Client: Which surface of the target does the binder cover?

Consultant: The target is a ferredoxin from an unclassified Bradyrhizobium. The binder, a nanobody, lies across strands from both ends of its chain and reaches a neighbouring acidic patch. Structures and changes in binding all come from computation, with no measurement to confirm them.

Client: Here are the sequences, numbered sequentially along each chain rather than by an antibody scheme.

Target: MTKIIYVDPRNATQTVDLADGTSLMQGALASGVDGIVAECGGNAMCATCHVYIEPERMADLPLMSEEESALLEGVAASRKSNSRLSCQVKVHVGLEGMTIYVAPAQ

Starting nanobody: QVQLQESGGGLVQAGGSLRLSCVASGRSVSDLIMVWFRQAPGKERKFVAAIGSRSIDYAESVKGRFTISRDNAKNTVHLQMNSLKPEDTAVYYCHSVDYESLRSYWGKGTQVTVSS

What happens with S53A/S55D/L102I?

Consultant: In CDR2, binder S53 hydrogen-bonds to the backbone of target N11, and S55 to target T13. In CDR3, L102 rests against target Y52 and Y101. The mutant ranks higher and becomes the working design. A53 has no stable contact, D55 keeps the hydrogen bonds and adds packing against T13, and I102 meets the same tyrosines. The extra packing may help, but no substitution is tested alone.

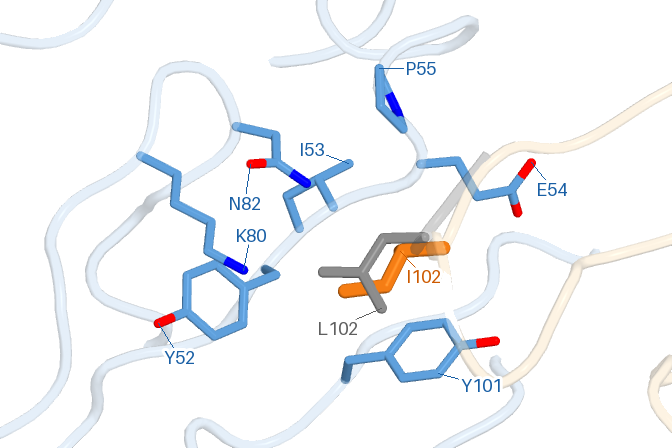
L102I near target Y52 and Y101, with the old side chain gray, the new one orange and target residues blue. These views use one predicted model apiece and draw its polar contacts as dashes; the text goes by what most predictions agree on, which may be fewer bonds.

Client: What about V97I in CDR3?

Consultant: Binder V97 sits against target E54, T99 and Y101. Predicted binding is greatly reduced, and the mutant has no reliable placement on the target. Isoleucine adds just one carbon, which suggests little spare room here.

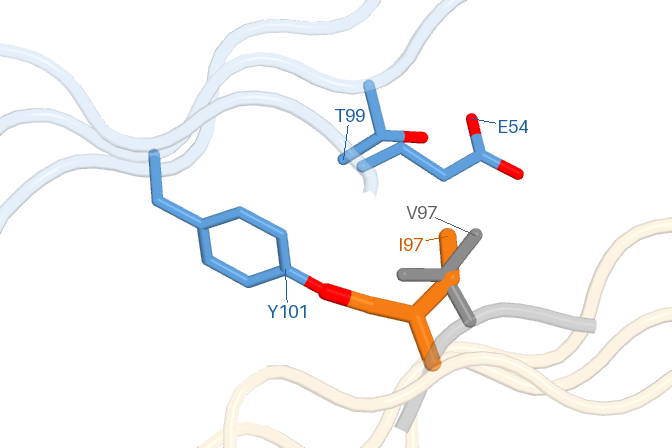
V97I with target E54, T99 and Y101.

Client: And V35M/A53S/D55S?

Consultant: Binder V35 in CDR1 grazes target I5, A53 has no lasting partner, and D55 bonds to and lies against target T13. This mutant ranks far lower. M35 packs against I5, but S53 only brushes target R10, N11 and A12, and S55 retains only its bond to the T13 backbone. Binder H95 and V97 also lose their contacts with target E54. These losses may outweigh the new packing, though the blame cannot be assigned to one substitution.

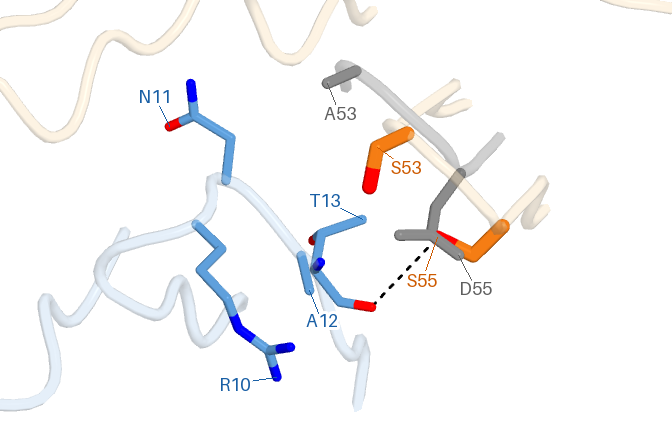
D55S and A53S beside target R10, N11, A12 and T13.

Client: How does R54I/D55S/I102L fare?

Consultant: Binder R54 in CDR2 hydrogen-bonds to the backbone of target R10 and leans on A12. D55 holds target T13, and I102 touches target Y52 and Y101. Predicted binding is reduced. I54 still meets A12 but cannot form the hydrogen bond, S55 bonds to T13 without packing on it, and L102 keeps both tyrosines. The CDR2 losses are the likelier cause.

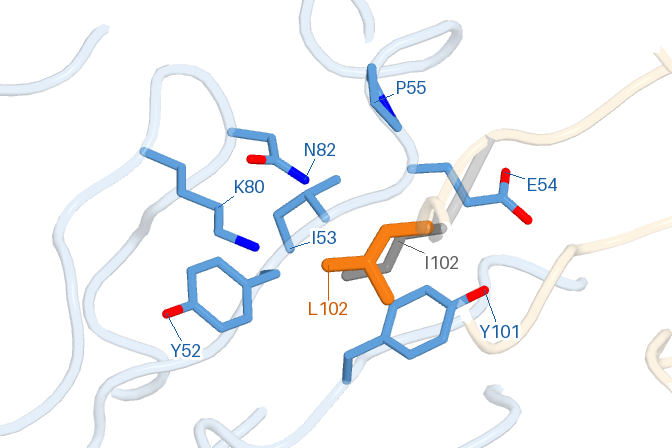
I102L beside target Y52 and Y101.

Client: And R54M alone?

Consultant: This replaces the same arginine, with its contacts to target R10 and A12. The mutant ranks lower. M54 finds no steady partner, and binder R103 stops packing against target E56. Neither methionine nor isoleucine has a side-chain hydrogen-bond donor, so arginine's polar tip probably matters.

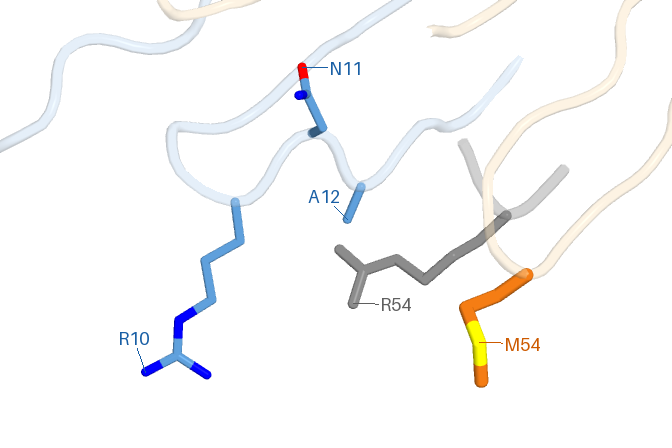
R54M near target R10, N11 and A12.

Client: What does Y99S do?

Consultant: Binder Y99 in CDR3 lies against target V7, N11 and T13. Predicted binding is essentially unchanged, and the working design keeps tyrosine. S99 only skims target N11 and Y101, and binder D98 loses a backbone hydrogen bond to Y101. The contacts do not explain why this costs so little.

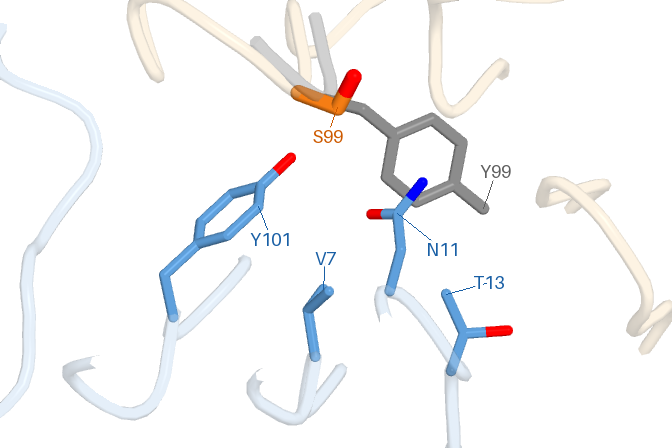
Y99S among target V7, N11, T13 and Y101.

Client: What about D57S/Y58L/R103M?

Consultant: In CDR2, binder D57 forms a salt bridge with target K3 and touches T15, while Y58 grazes K3. In CDR3, R103 rests on target P55 and E56 and pairs with the charge of E56. The mutant ranks much lower, with no trustworthy pose. Removing charge pairs at both sides of the interface is a plausible cause, though their separate worth is unknown.

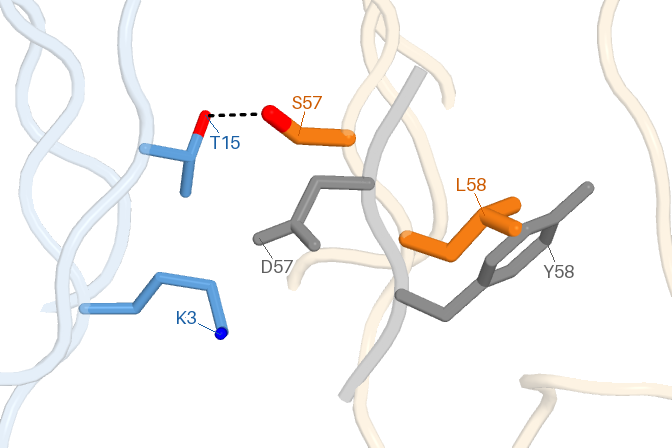
D57S and Y58L near target K3 and T15.

Client: Then S104R?

Consultant: Binder S104 in CDR3 hydrogen-bonds to target E54 and E56 and nestles against E54. Predicted binding is sharply reduced, and no convincing complex emerges. A positive charge might seem suited to glutamates, but arginine is probably too long for a spot where serine already reaches them.

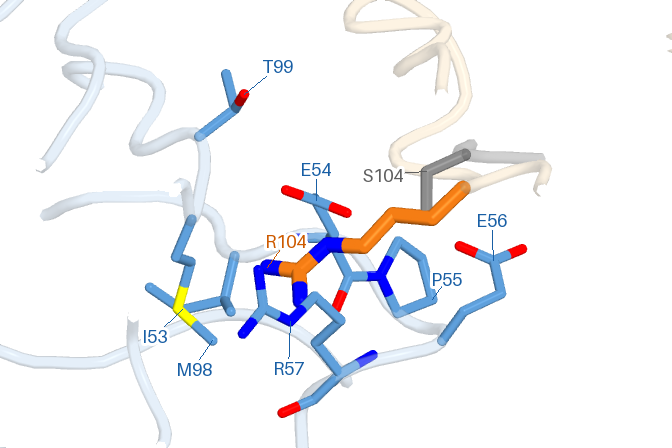
S104R laid onto the earlier design's pose, near target E54 and E56.

Client: And I33Y in CDR1?

Consultant: Binder I33 packs against target T13. The mutant ranks far lower and has no dependable position on the target. The aromatic ring likely needs more space than there is against this strand.

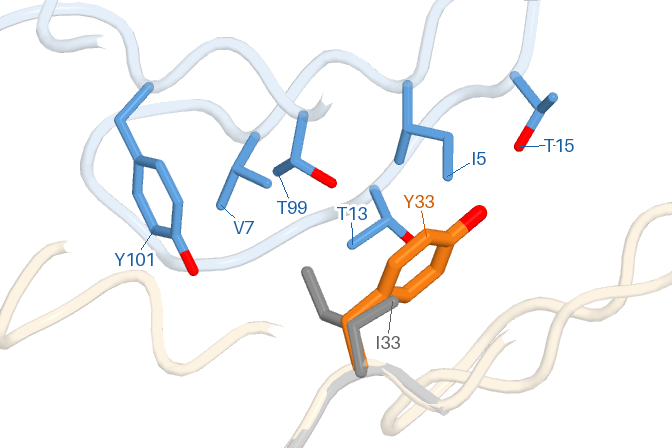
I33Y laid onto the earlier design's pose, near target I5, V7, T13 and T15.

Client: What comes of I33D/V97P/Y99N?

Consultant: Binder I33 touches target T13; V97 touches target E54, T99 and Y101; and Y99 touches target V7, N11 and T13. Predicted binding is much reduced. The pose shifts, with D33 bonding to T13, P97 resting on V7 and Y101, and N99 bonding to the target backbone at V7, D8 and V102. Meanwhile, binder F47, D55 and H95 lose hydrogen bonds to target E96, T13 and E54, respectively. The new polar contacts apparently fail to repay that disruption.

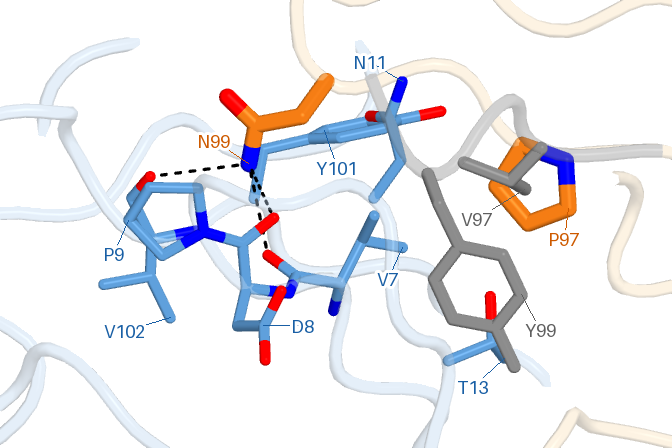
Y99N and V97P near target V7, D8, Y101 and V102, with the old binder laid onto the new pose.

Client: How about D55R?

Consultant: Binder D55 packs against target T13 and hydrogen-bonds to its side chain and backbone. This one ranks far lower. R55 merely brushes target T13 and Q14. The position seems to need a short hydrogen-bond acceptor, whereas arginine is a long donor.

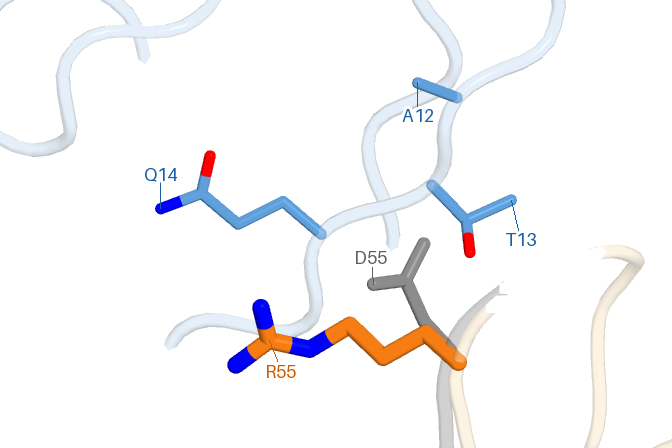
D55R beside target A12, T13 and Q14.

Client: And I33T/V35A/V97T?

Consultant: Binder I33 meets target T13, V35 lightly touches target I5, and V97 lies against target E54, T99 and Y101. Predicted binding is greatly reduced. The nanobody adopts a different pose, in which T33 grazes target P104 and neither A35 nor T97 holds a contact. All these substitutions remove nonpolar surface, which may be what seats the binder on the strands.

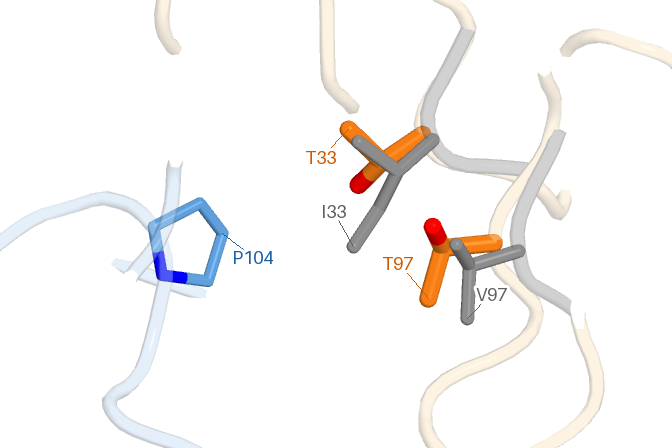
I33T and V97T with target P104, the old binder laid onto the new pose.

Client: What happens with I102Q?

Consultant: Binder I102 rests against target Y52 and Y101. The mutant ranks higher and is the new working design. Q102 keeps both contacts and adds a hydrogen bond to target N82. Glutamine probably suits this site because its stem can lie on the rings while its amide reaches a polar partner. Elsewhere, binder D31 and I33 gain contacts with target N11, while H95 and V97 lose theirs with target E54.

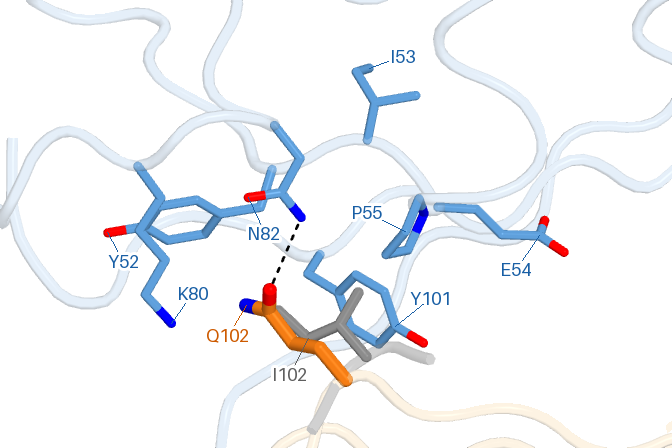
I102Q with target Y52, N82 and Y101.

Client: What about I33V/V35M/A53S?

Consultant: Binder I33 now touches target V7, N11 and T13, and V35 grazes target I5. A53 lies against target N11, with a hydrogen bond between their backbones. Predicted binding is improved, so these substitutions join the working design. V33 keeps N11 and T13, M35 packs against I5, and S53 adds hydrogen bonds to the backbone of target R10, N11 and A12. V35M and A53S fared badly earlier alongside D55S, so context evidently matters. Retaining D55, having Q102 or shrinking residue 33 could each make the difference.

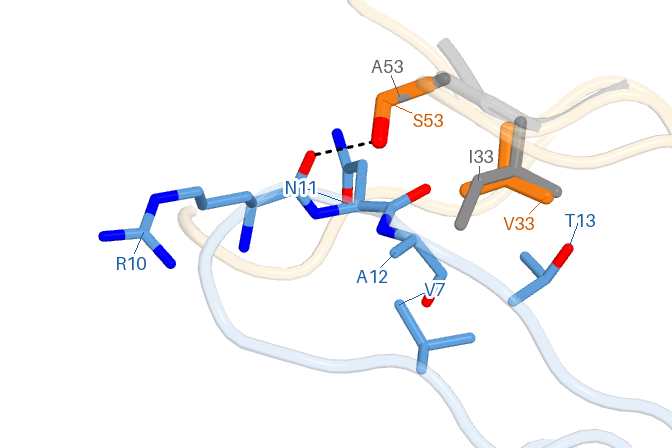
A53S and I33V near target V7, R10, N11, A12 and T13.

Client: And G52D/D98N/S104D?

Consultant: Binder G52 in CDR2 barely reaches target N11 and T13. D98 in CDR3 hydrogen-bonds to N11, and S104 to target E54. The mutant ranks much lower. D52 bonds to T13, but neighbouring S53 loses hydrogen bonds to target R10 and N11, and N98 only skims N11 and Y101. D104 bonds to target Y101 while placing a negative charge beside E54. Both repulsion and lost bonds probably contribute.

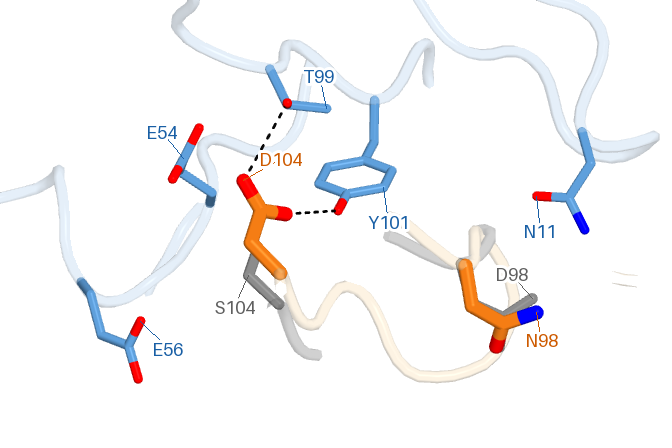
S104D and D98N with target N11, E54, E56 and Y101.

Client: How does V33Y/G52F/Q102R do?

Consultant: Binder V33 touches target N11 and T13, which G52 also grazes. Q102 lies on target Y52 and Y101 and bonds to N82. Predicted binding is strongly reduced, with no reliable pose. Tyrosine at 33 was already poorly tolerated alone, so crowding there may be enough to explain it.

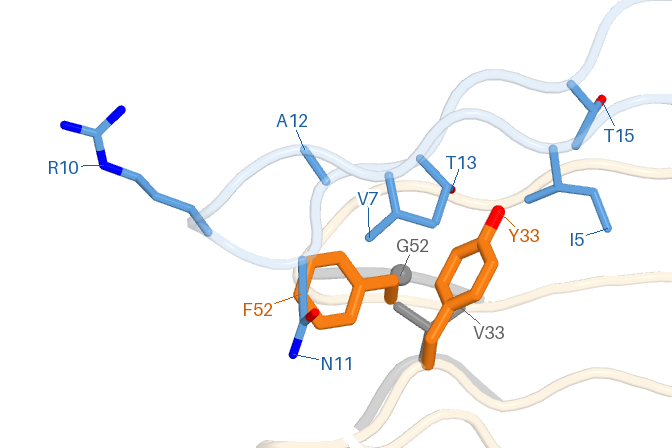
V33Y and G52F laid onto the earlier design's pose, near target N11 and T13.

Client: And D57G/D98V/Y99V?

Consultant: Binder D57 rests on target T15, and D98 bonds to target N11. Y99 now spreads over target V7, D8, P9, Y101 and V102, with hydrogen bonds to N11 and V102. This mutant ranks far lower and cannot be placed with confidence. Losing packing and polar groups together is the likely cause, but serine was tolerated at 99 earlier, so the ring alone need not be responsible.

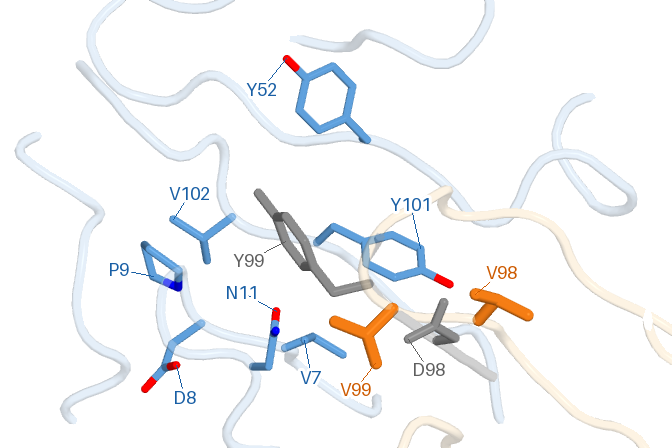
Y99V and D98V near target V7, P9, N11, Y101 and V102.

Client: What about A59Y/D98Q/S104H?

Consultant: Binder A59 in CDR2 has no steady target contact, D98 bonds to target N11, and S104 to target E54. Predicted binding is greatly reduced. Y59 finds no partner either, and Q98 only brushes N11 and Y101. H104 packs against target E54 and T99 and bonds to Y101 instead of E54. Binder F47 also loses its backbone bond to target E96, and V97 its contact with T99. The larger residues may keep the binder from settling closely.

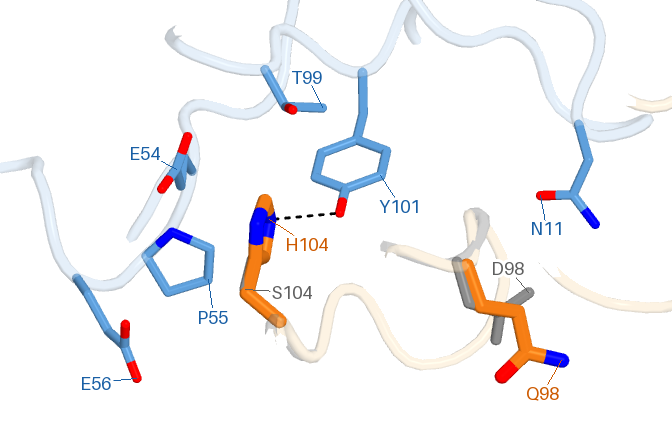
S104H and D98Q with target N11, E54, T99 and Y101.

Client: Which design comes out best overall?

Consultant: The one carrying I33V/V35M/S55D/L102Q relative to the start, with residue 53 back at serine. It ranks far higher than the starting nanobody, and its modelled interface is confident.

Final nanobody: QVQLQESGGGLVQAGGSLRLSCVASGRSVSDLVMMWFRQAPGKERKFVAAIGSRDIDYAESVKGRFTISRDNAKNTVHLQMNSLKPEDTAVYYCHSVDYESQRSYWGKGTQVTVSS

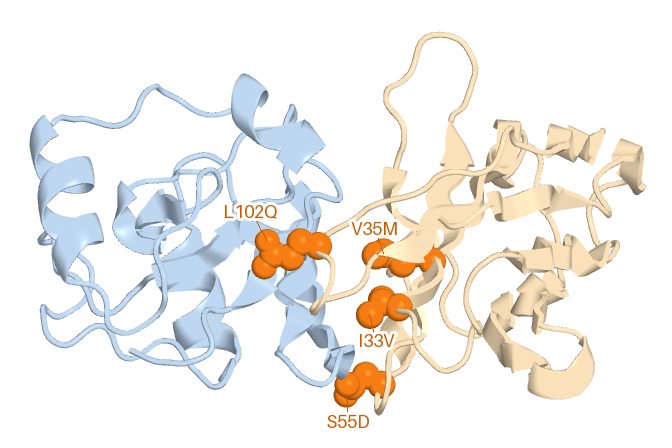
The whole final complex, target pale blue and binder pale orange, with side chains that differ from the start as orange spheres.

Client: So what does this target want from a binder?

Consultant: The predictions favor compact nonpolar residues against the strands, bordered by well-placed hydrogen bonds. Binder V33 covers target N11 and T13, M35 meets I5, and V97 meets T99. Framework F37 and F47, never varied here, cover target G97 and the K3, I5 and T15 surface.

Along target R10 to T13, they favor short polar side chains: serine at binder 53 and aspartate at 55 and 98, although 53 and 98 never change alone. Arginine is preferred at 54, even though it is not among the final contacts. Binder 102 does best with glutamine, which lies on target Y52 and Y101 and reaches N82, and 104 with a small, uncharged serine beside E54. Binder Y99 makes broad contact, but its necessity is unproven.

The predictions argue against extra bulk at binder 33, 97 and 104, and against arginine at 55. Less certainly, they disfavor making 33 and 97 polar, putting an acid beside target E54, or removing the charges at binder 57 and 103 together.